# An antibody Fv against ribosomal protein uS17

The surface this antibody covers is a patch of strands and adjoining loops, where nonpolar and charged side chains lie close together. It belongs to small ribosomal subunit protein uS17 from the Microgenomates group.

Target sequence: MKSLFGKVVSTKGTNTAVVEVERIFRHRLYEKKMRRTKKYHVHDEVGVSVGNSVTFVPTRPFSKTKHWKILEVSK

Starting design: VH: EVQLQQSGAELVKPGASVKLSCTASGFTSTDYRIHWVKQRPEQGLEWIGRIVPSIGNTRYDPKFQGKATITADTSSNSAYLQVSSLTSEDTAVYYCARLDIKDLIMYYWGQGTSVTVSS VL: DIQMTQTTSSLSASLGDRVTISCRASQDIFGLLNWYQQKPDGTVKLLIYYADELESGVPSRFSGSGSGTDYSLTISNLEQEDVATYFCQQHWSYYTTFGGGTKLEIK

Structure prediction before any mutation:
């Protein structure tokens, strides 16, 4: 299991951040960079803000949709 | 080639403080964390804490809270560990380690700084 | 606080042997475990990250395995340069912690 890194896009839930993780890959047919994004519901005990960059890790479920926790705030 | 260079050995008296340095060279990333690790003679490694130099944010193991202070100077690519109220329990080798802001893995280690506390 | 236990503090083996060093976490760390080598001169380097991924430049005779609370480092075809102390480290918790270390010697 790996840690993930992304940007906080919402903090509206109690002790919950929504973090957007971007994946960049090169599409062979189009010969340009393609971007995919995925949003994660992440448990926040460190107190993050929208726009922060964070590292988060898998954990035991806090709820049905929240299986991640924030370990580091980077920016 | 990337390198973490730590300051030289220290011989200090009980009750004093010591400030150790860790200077990075050869790194191209400006987004990183610096960790400090303690190793007492014939003992294992103990994590002290870390700093995110770009924002100055620190985190310490609770057993070092109030004992250790980690600071950084991004203009000199340096981080510092200050250990206060020195006792014989503080006699150790102190390592710095650097990792990319996105990772939790200590890829690069300094050579260590020996601190000896003697009366 | 997560305690990391390496029950074997010292291990003696012969050149060419296969050795296994164990590491146990006090709770599930979700595979977020590193292995480090500390040479007799004090030099520390990363060997394995995410329990089983080999760091660049590390010989393939090193391998890691495990999940949950139980992890191991295996050194196959032991060489003289492998004389060192080996540490595990969990990086799942807010406070990262190391195992007590296993000192490997060649007899």
């Amino acid at each position: 299991m790996k840690s993930l890194f992304g940007k906080v896009v919402s903090t509206k839930g109690t002790n919950t951040a929504v973090v957007e993780v971007e994946r960049i890959f090169r599409h062979r047919l189009y010969e340009k960079k393609m971007r995919r994004t995925k949003k994660y519901h992440v448990h926040d005990e460190v107190g993050v803000s929208v726009g922060n960059s964070v590292t988060f890790v898998p954990t035991r479920p806090f709820s049905k949709t929240k299986h991640w926790k924030i370990l580091e705030v980077s920016k | 080639e990337v390198q973490l260079q730590q300051s030289g050995a220290e011989l200090v008296k009980p009750g004093a403080s010591v400030k150790l340095s860790c200077t990075a060279s050869g790194f191209t990333s400006t987004d990183y964390r610096i960790h400090w690790v303690k190793q007492r003679p014939e003992q294992g490694l103990e994590w002290i804490g870390r700093i995110v130099p770009s924002i100055g944010n620190t985190r310490y193991d609770p057993k070092f809270q109030g004992k250790a202070t980690i600071t950084a100077d991004t203009s000199s690519n340096s981080a510092y560990l200050q250990v206060s109220s020195l006792t014989s329990e503080d006699t150790a080798v102190y390592y710095c380690a650097r990792l990319d802001i996105k990772d939790l893995i200590m890829y690069y280690w300094g050579q260590g700084t020996s601190v000896t506390v003697s009366s | 606080d997560i305690q990391m236990t390496q029950t074997t503090s010292s291990l003696s083996a012969s050149l060419g042997d296969r050795v296994t060093i164990s590491c146990r976490a006090s709770q599930d760390i979700f595979g977020l475990l590193n292995w480090y080598q500390q040479k007799p001169d004090g030099t520390v380097k990363l060997l394995i990250y995410y329990a089983d991924e080999l760091e660049s430049g590390v010989p393939s005779r090193f391998s890691g395995s495990g999940s949950g609370t139980d992890y191991s480092l295996t050194i196959s075809n032991l060489e003289q340069e492998d004389v060192a102390t080996y540490f595990c480290q969990q990086h799942w918790s807010y406070y990262t912690t190391f195992g007590g270390g296993t000192k490997l010697e060649i007899k």

Every structure here, and every gain, loss or lack of effect, is a computational estimate rather than a measurement. Antibody residues are marked HC (heavy chain) or LC (light chain) and numbered sequentially along each chain; unmarked residues are the target's. Each step mutates the running best and is compared with it.

## The light-chain loops and their heavy-chain neighbours

What does HC K102W/LC H91L/LC W92M do? HC Lys102 rests on Phe5, LC His91 grazes Leu71, and LC Trp92 lies against Val57, Thr59 and Lys69 while hydrogen-bonding to Pro58 and Lys69. Predicted affinity falls sharply, and no reliable pose emerges. Methionine cannot donate a side-chain hydrogen bond to the Pro58 backbone, which may contribute.

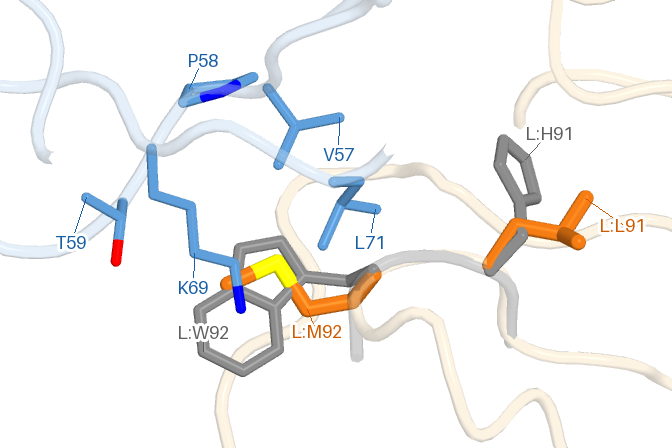
LC W92M/LC H91L overlaid on the earlier pose near Pro58, Lys69 and Leu71, with old side chains gray, new ones orange and target residues blue. The close-ups each come from a single predicted structure, whose polar contacts are dashed; the text follows the consensus of the predictions, so the two can differ.

How does HC R59K/LC F30H fare? HC Arg59 binds the Leu71 backbone and forms a salt bridge with Glu72, while LC Phe30 covers Pro58, Thr59 and Arg60. The result is a large fall in predicted affinity, with the pose uncertain. Lysine may not reproduce arginine's branched hydrogen bonding, and histidine is a more polar cover for proline.

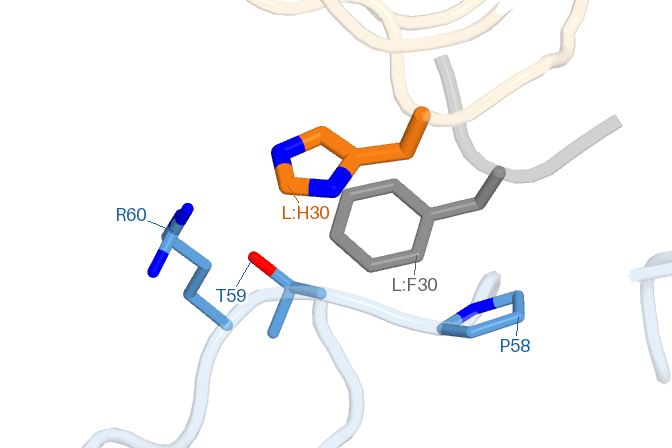
LC F30H beside Pro58, Thr59 and Arg60.

What happens with HC R33N/LC W92H, which replaces a salt bridge to Glu72 and the tryptophan over Val57, Thr59 and Lys69? Predicted affinity rises, and this becomes the running best. HC Asn33 hydrogen-bonds to Glu72, perhaps easing crowding among the arginines around it. LC His92 gives up Val57 but keeps the other contacts, its ring still able to donate to the Pro58 backbone. Either mutation could account for the gain.

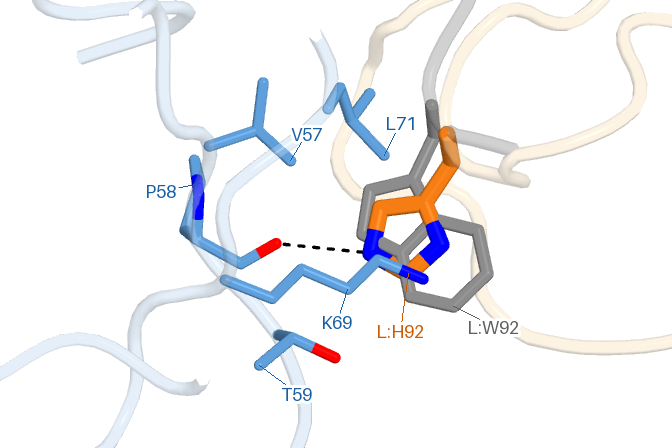
LC W92H with Val57, Pro58, Thr59 and Lys69.

And LC L32I/LC D52H/LC S93I? LC Leu32 meets Val57, LC Asp52 has no lasting contact, and LC Ser93 brushes Lys69 and Leu71. Predicted affinity falls steeply, leaving no dependable pose. Branching close to the backbone might disturb the loops, but the contacts do not settle the cause.

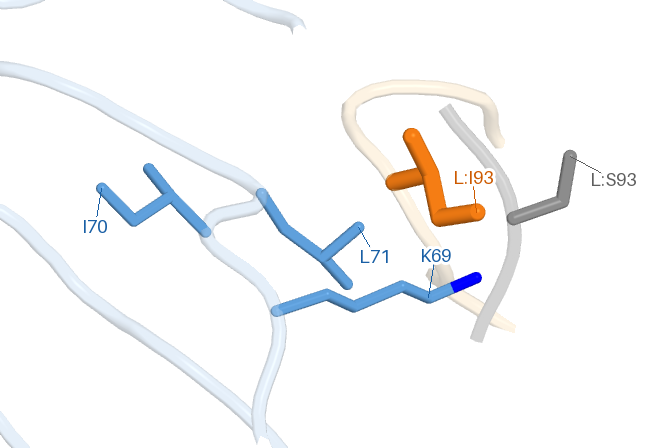
LC S93I overlaid on the earlier pose near Lys69, Ile70 and Leu71.

Where does LC F30V/LC S93N/LC Y94R lead, changing the ring over Pro58, the serine near Lys69 and the tyrosine against Val46? It brings a fall in predicted affinity. LC Val30 only skims Lys2 and Pro58, LC Asn93 stays marginal, and LC Arg94 hydrogen-bonds to the Glu45 backbone. That bond probably does not repay the lost nonpolar contact.

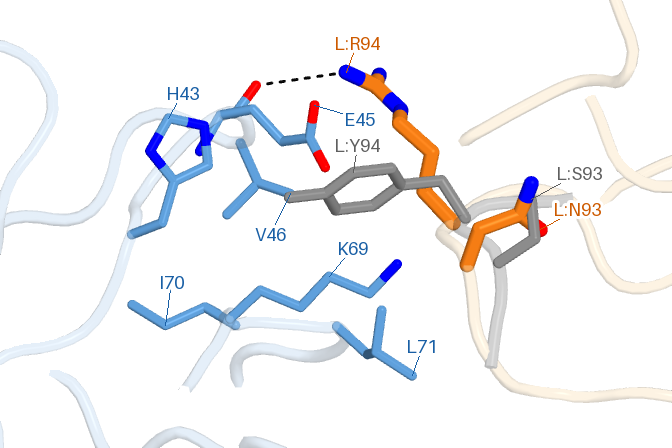
LC Y94R/LC S93N near Glu45, Val46, Lys69 and Leu71.

What comes of HC S54E/HC K102R/LC Y94L? HC Ser54 barely reaches Lys75, HC Lys102 touches Phe5 and bonds to Ser3 through its backbone, and LC Tyr94 leans on Val46. Here predicted affinity rises, giving a new running best that also retains HC Asn33 and LC His92. HC Glu54 forms a salt bridge with Lys75, HC Arg102 keeps the lysine's contacts, and LC Leu94 settles against Leu71. Both the charge pair and the leucine pairing are plausible sources of the gain.

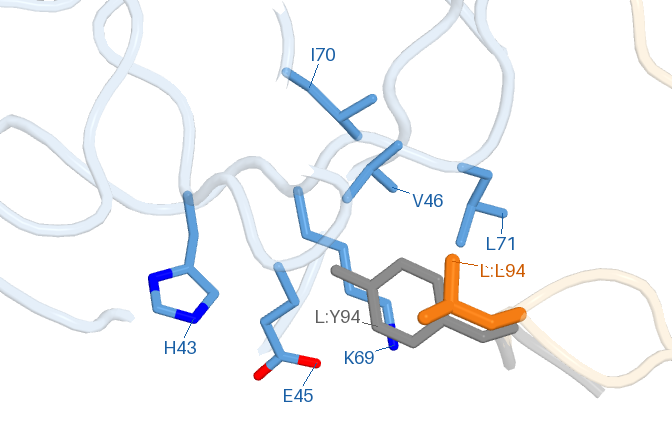
LC Y94L with Val46, Lys69 and Leu71.

## Around the target's N-terminus

What is the effect of LC Y50W/LC T96W? LC Tyr50 lies along Lys2 and hydrogen-bonds to Ser3, whereas LC Thr96 makes no steady contact. Predicted affinity holds about level, so the running best stays. LC Trp50 covers Met1 and Lys2 but loses the hydrogen bond, possibly an even trade. LC Trp96 finds no lasting partner.

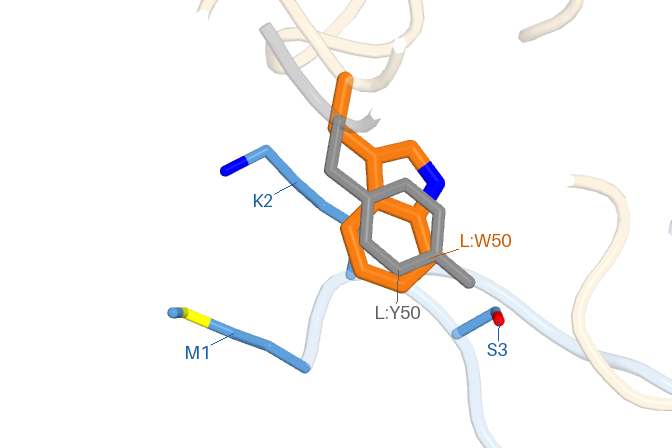
LC Y50W beside Met1, Lys2 and Ser3.

How about HC I101V/LC Y50W, pairing that swap beside Lys2 with a change to the isoleucine that touches Ser74 and bonds to Thr55 through its backbone? There is little change in predicted affinity. HC Val101 preserves both contacts, suggesting that isoleucine's extra carbon is dispensable, and LC Trp50 stays on Lys2.

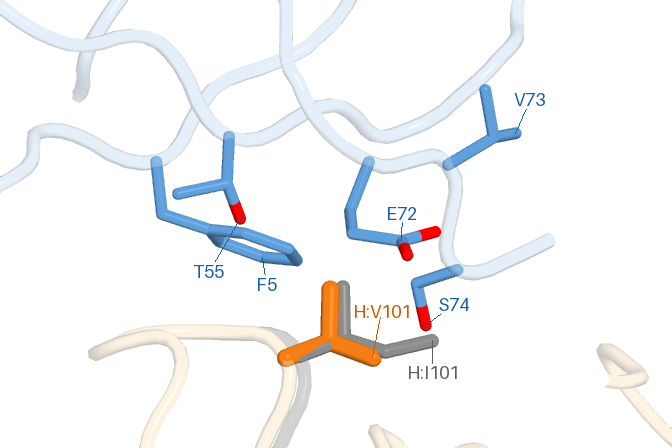
HC I101V near Phe5, Thr55 and Ser74.

What follows from HC N57S/LC Y50W, where the asparagine grazes Val73 and the tyrosine meets Lys2 and Ser3? Predicted affinity is essentially unchanged. HC Ser57 loses a contact that was already faint. LC Trp50 again lies along Lys2, so either aromatic ring seems to suit that long side chain.

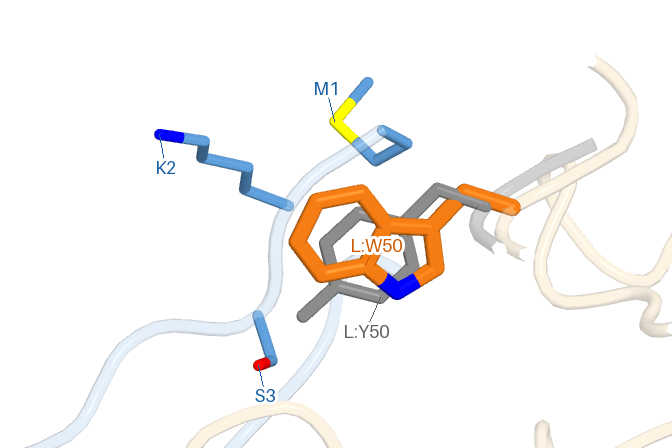
LC Y50W with Met1, Lys2 and Ser3.

## The edges of the patch

What does HC E54S/HC R102E/LC F30S bring? The original residues pair with Lys75, contact Ser3 and Phe5, and cover Pro58 through Arg60, respectively. Predicted affinity falls a long way, and the binder cannot be placed with confidence. Serine is probably too small to cover the proline loop, and glutamate may be a poor neighbour for Phe5.

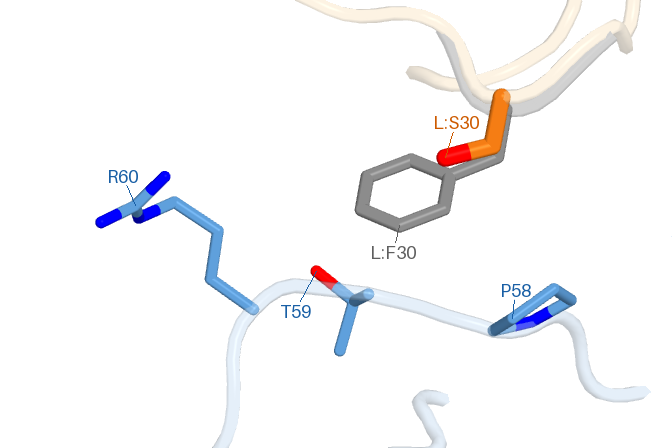
LC F30S overlaid on the earlier pose at Pro58, Thr59 and Arg60.

How does HC M106L/LC Y50W turn out, given a methionine with no steady contact and the tyrosine at Lys2 and Ser3? Predicted affinity stays much the same. HC Leu106 remains uninvolved and LC Trp50 covers Met1 and Lys2. The salt bridge from HC Glu54 to Lys75 disappears, hinting that it contributes little.

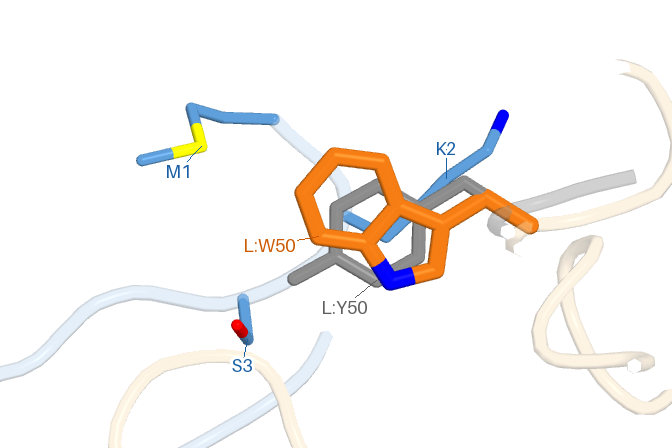
LC Y50W next to Met1, Lys2 and Ser3.

What about HC R59N/HC R102V/LC F30K, replacing the arginine at Leu71 and Glu72, the arginine at Ser3 and Phe5, and the ring over Pro58? A steep fall in predicted affinity follows, with no trustworthy pose. Asparagine cannot form the salt bridge, valine has less reach, and lysine would bring positive charge near Arg60. Any of these could be responsible.

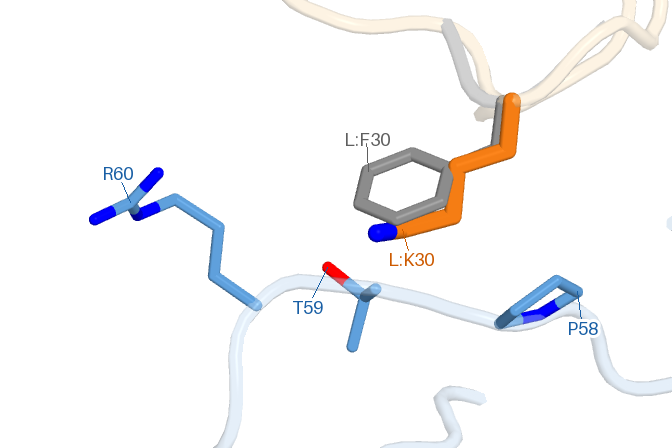
LC F30K overlaid on the earlier pose beside Pro58, Thr59 and Arg60.

## The central strands and their surroundings

What happens with HC L104M/LC F30N/LC L32T? HC Leu104 nestles against Thr55, Leu71 and Glu72, LC Phe30 covers the Pro58 loop, and LC Leu32 touches Val57. Predicted affinity falls heavily and the pose is unresolved. Asparagine and threonine put smaller, polar groups on nonpolar surface, a likely cost that obscures the methionine's own effect.

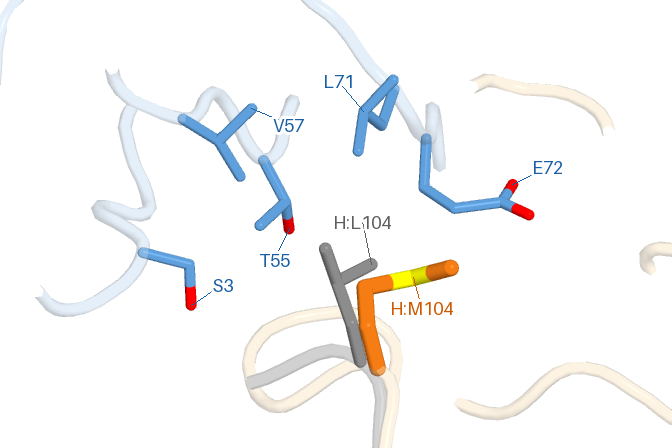
HC L104M overlaid on the earlier pose near Thr55, Val57, Leu71 and Glu72.

How does the design respond to HC R50H/HC D103G, where the arginine forms a salt bridge with Glu72 and the aspartate brushes Ser3? Its predicted affinity falls sharply. HC His50 hardly reaches Glu72, HC Gly103 remains marginal at Ser3, and the Lys75 salt bridge also goes. Histidine, shorter and mostly uncharged, seems a poor substitute, though glycine could also loosen the loop.

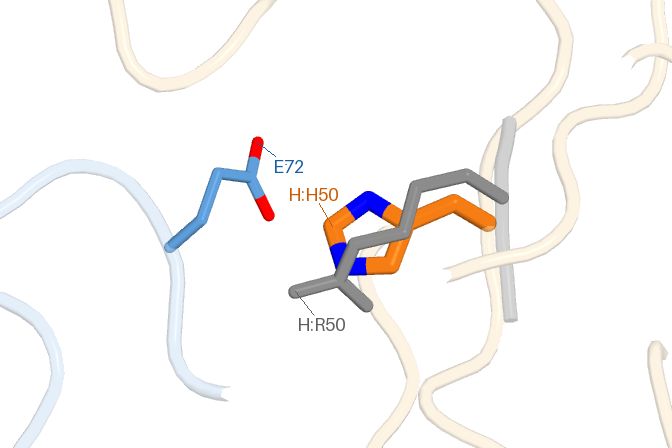
HC R50H beside Glu72.

What does HC R102K/HC D103T change, with the arginine at Ser3 and Phe5 and the aspartate just touching Ser3? Predicted affinity barely moves. HC Lys102 keeps the arginine's contacts and HC Thr103 stays peripheral. Either long, basic side chain appears to serve, making HC K102R an unlikely source of the earlier gain.

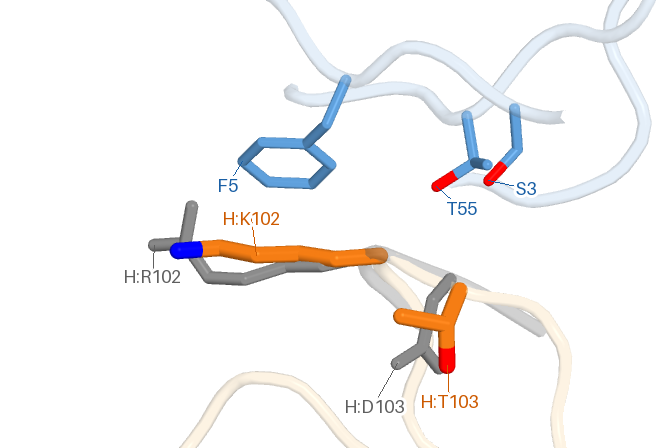
HC R102K/HC D103T with Ser3, Phe5 and Thr55.

And HC D31F/HC D103T, which replaces one aspartate hydrogen-bonded to Ser74 and another that grazes Ser3? The effect on predicted affinity is roughly neutral. HC Phe31 meets Phe5, perhaps offsetting the lost hydrogen bond, while HC Thr103 remains at the fringe. Once more the Lys75 salt bridge vanishes without an evident penalty.

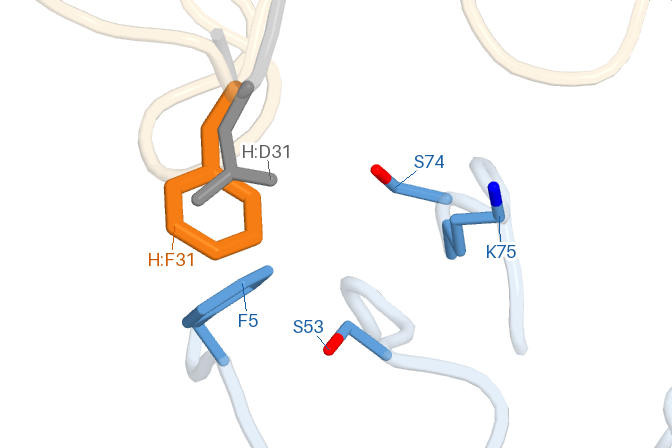
HC D31F near Phe5, Ser74 and Lys75.

What results from HC L104I/LC L94G, changing two leucines that both touch Leu71, the HC one also meeting Thr55 and Glu72? The fall in predicted affinity is large. HC Ile104 keeps Thr55 and Leu71 but loses Glu72, and LC Gly94 scarcely touches the target. HC Arg59 loses its bonds to Leu71 and Glu72, and the Lys75 salt bridge breaks. The leucines may therefore help hold the neighbouring polar contacts in place.

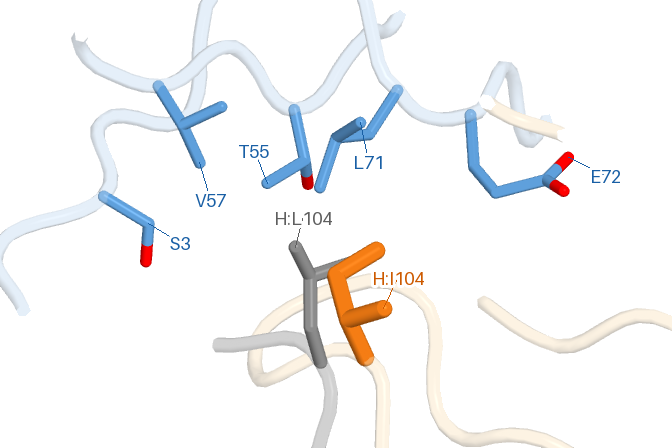
HC L104I with Thr55, Leu71 and Glu72.

How does HC I55Y/LC F30Q/LC S93M fare? HC Ile55 rests against Lys75, LC Phe30 covers Pro58 through Arg60, and LC Ser93 skims Lys69 and Leu71. Predicted affinity falls far, and no convincing pose is found. Glutamine lacks the flat nonpolar face that seems to suit the proline loop, although the other, bulkier replacements could also interfere.

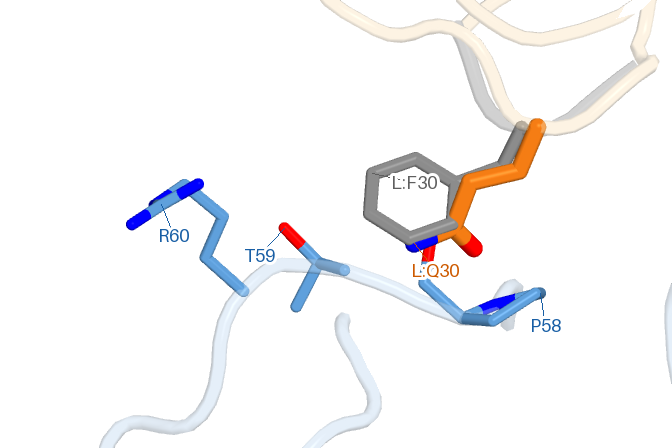
LC F30Q overlaid on the earlier pose near Pro58, Thr59 and Arg60.

## What this surface asks of a binder

The overall best design carries HC R33N/HC S54E/HC K102R/LC W92H/LC Y94L. It has a confidently modelled interface and higher predicted affinity than the start.

Final design: VH: EVQLQQSGAELVKPGASVKLSCTASGFTSTDYNIHWVKQRPEQGLEWIGRIVPEIGNTRYDPKFQGKATITADTSSNSAYLQVSSLTSEDTAVYYCARLDIRDLIMYYWGQGTSVTVSS VL: DIQMTQTTSSLSASLGDRVTISCRASQDIFGLLNWYQQKPDGTVKLLIYYADELESGVPSRFSGSGSGTDYSLTISNLEQEDVATYFCQQHHSLYTTFGGGTKLEIK

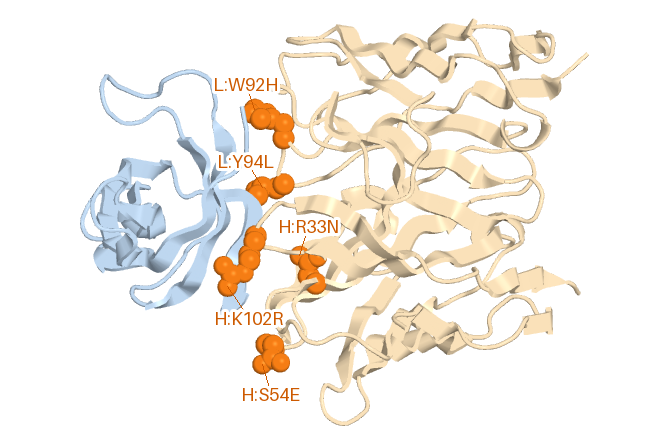
The whole final complex, with the target pale blue, the binder pale orange and side chains that differ from the start as orange spheres.

The predictions favor long, positively charged HC Arg50 and HC Arg59 at Glu72, with neutral HC Asn33 adding a hydrogen bond. Beside them, they favor nonpolar HC Leu104 and LC Leu94 on Leu71, and LC Leu32 on Val57. The Pro58 loop appears to want a hydrophobic ring at LC position 30 and a hydrogen-bond donor such as histidine at LC position 92. Because mutations always come in groups, these preferences remain inferences.

There is more latitude elsewhere: tyrosine or tryptophan at LC position 50, isoleucine or valine at HC position 101, and lysine or arginine at HC position 102. The salt bridge to Lys75 looks optional. The changes to avoid, on these predictions, are smaller or polar replacements for LC Phe30, shortening HC Arg50 or HC Arg59, and stripping away the leucine contacts around Leu71.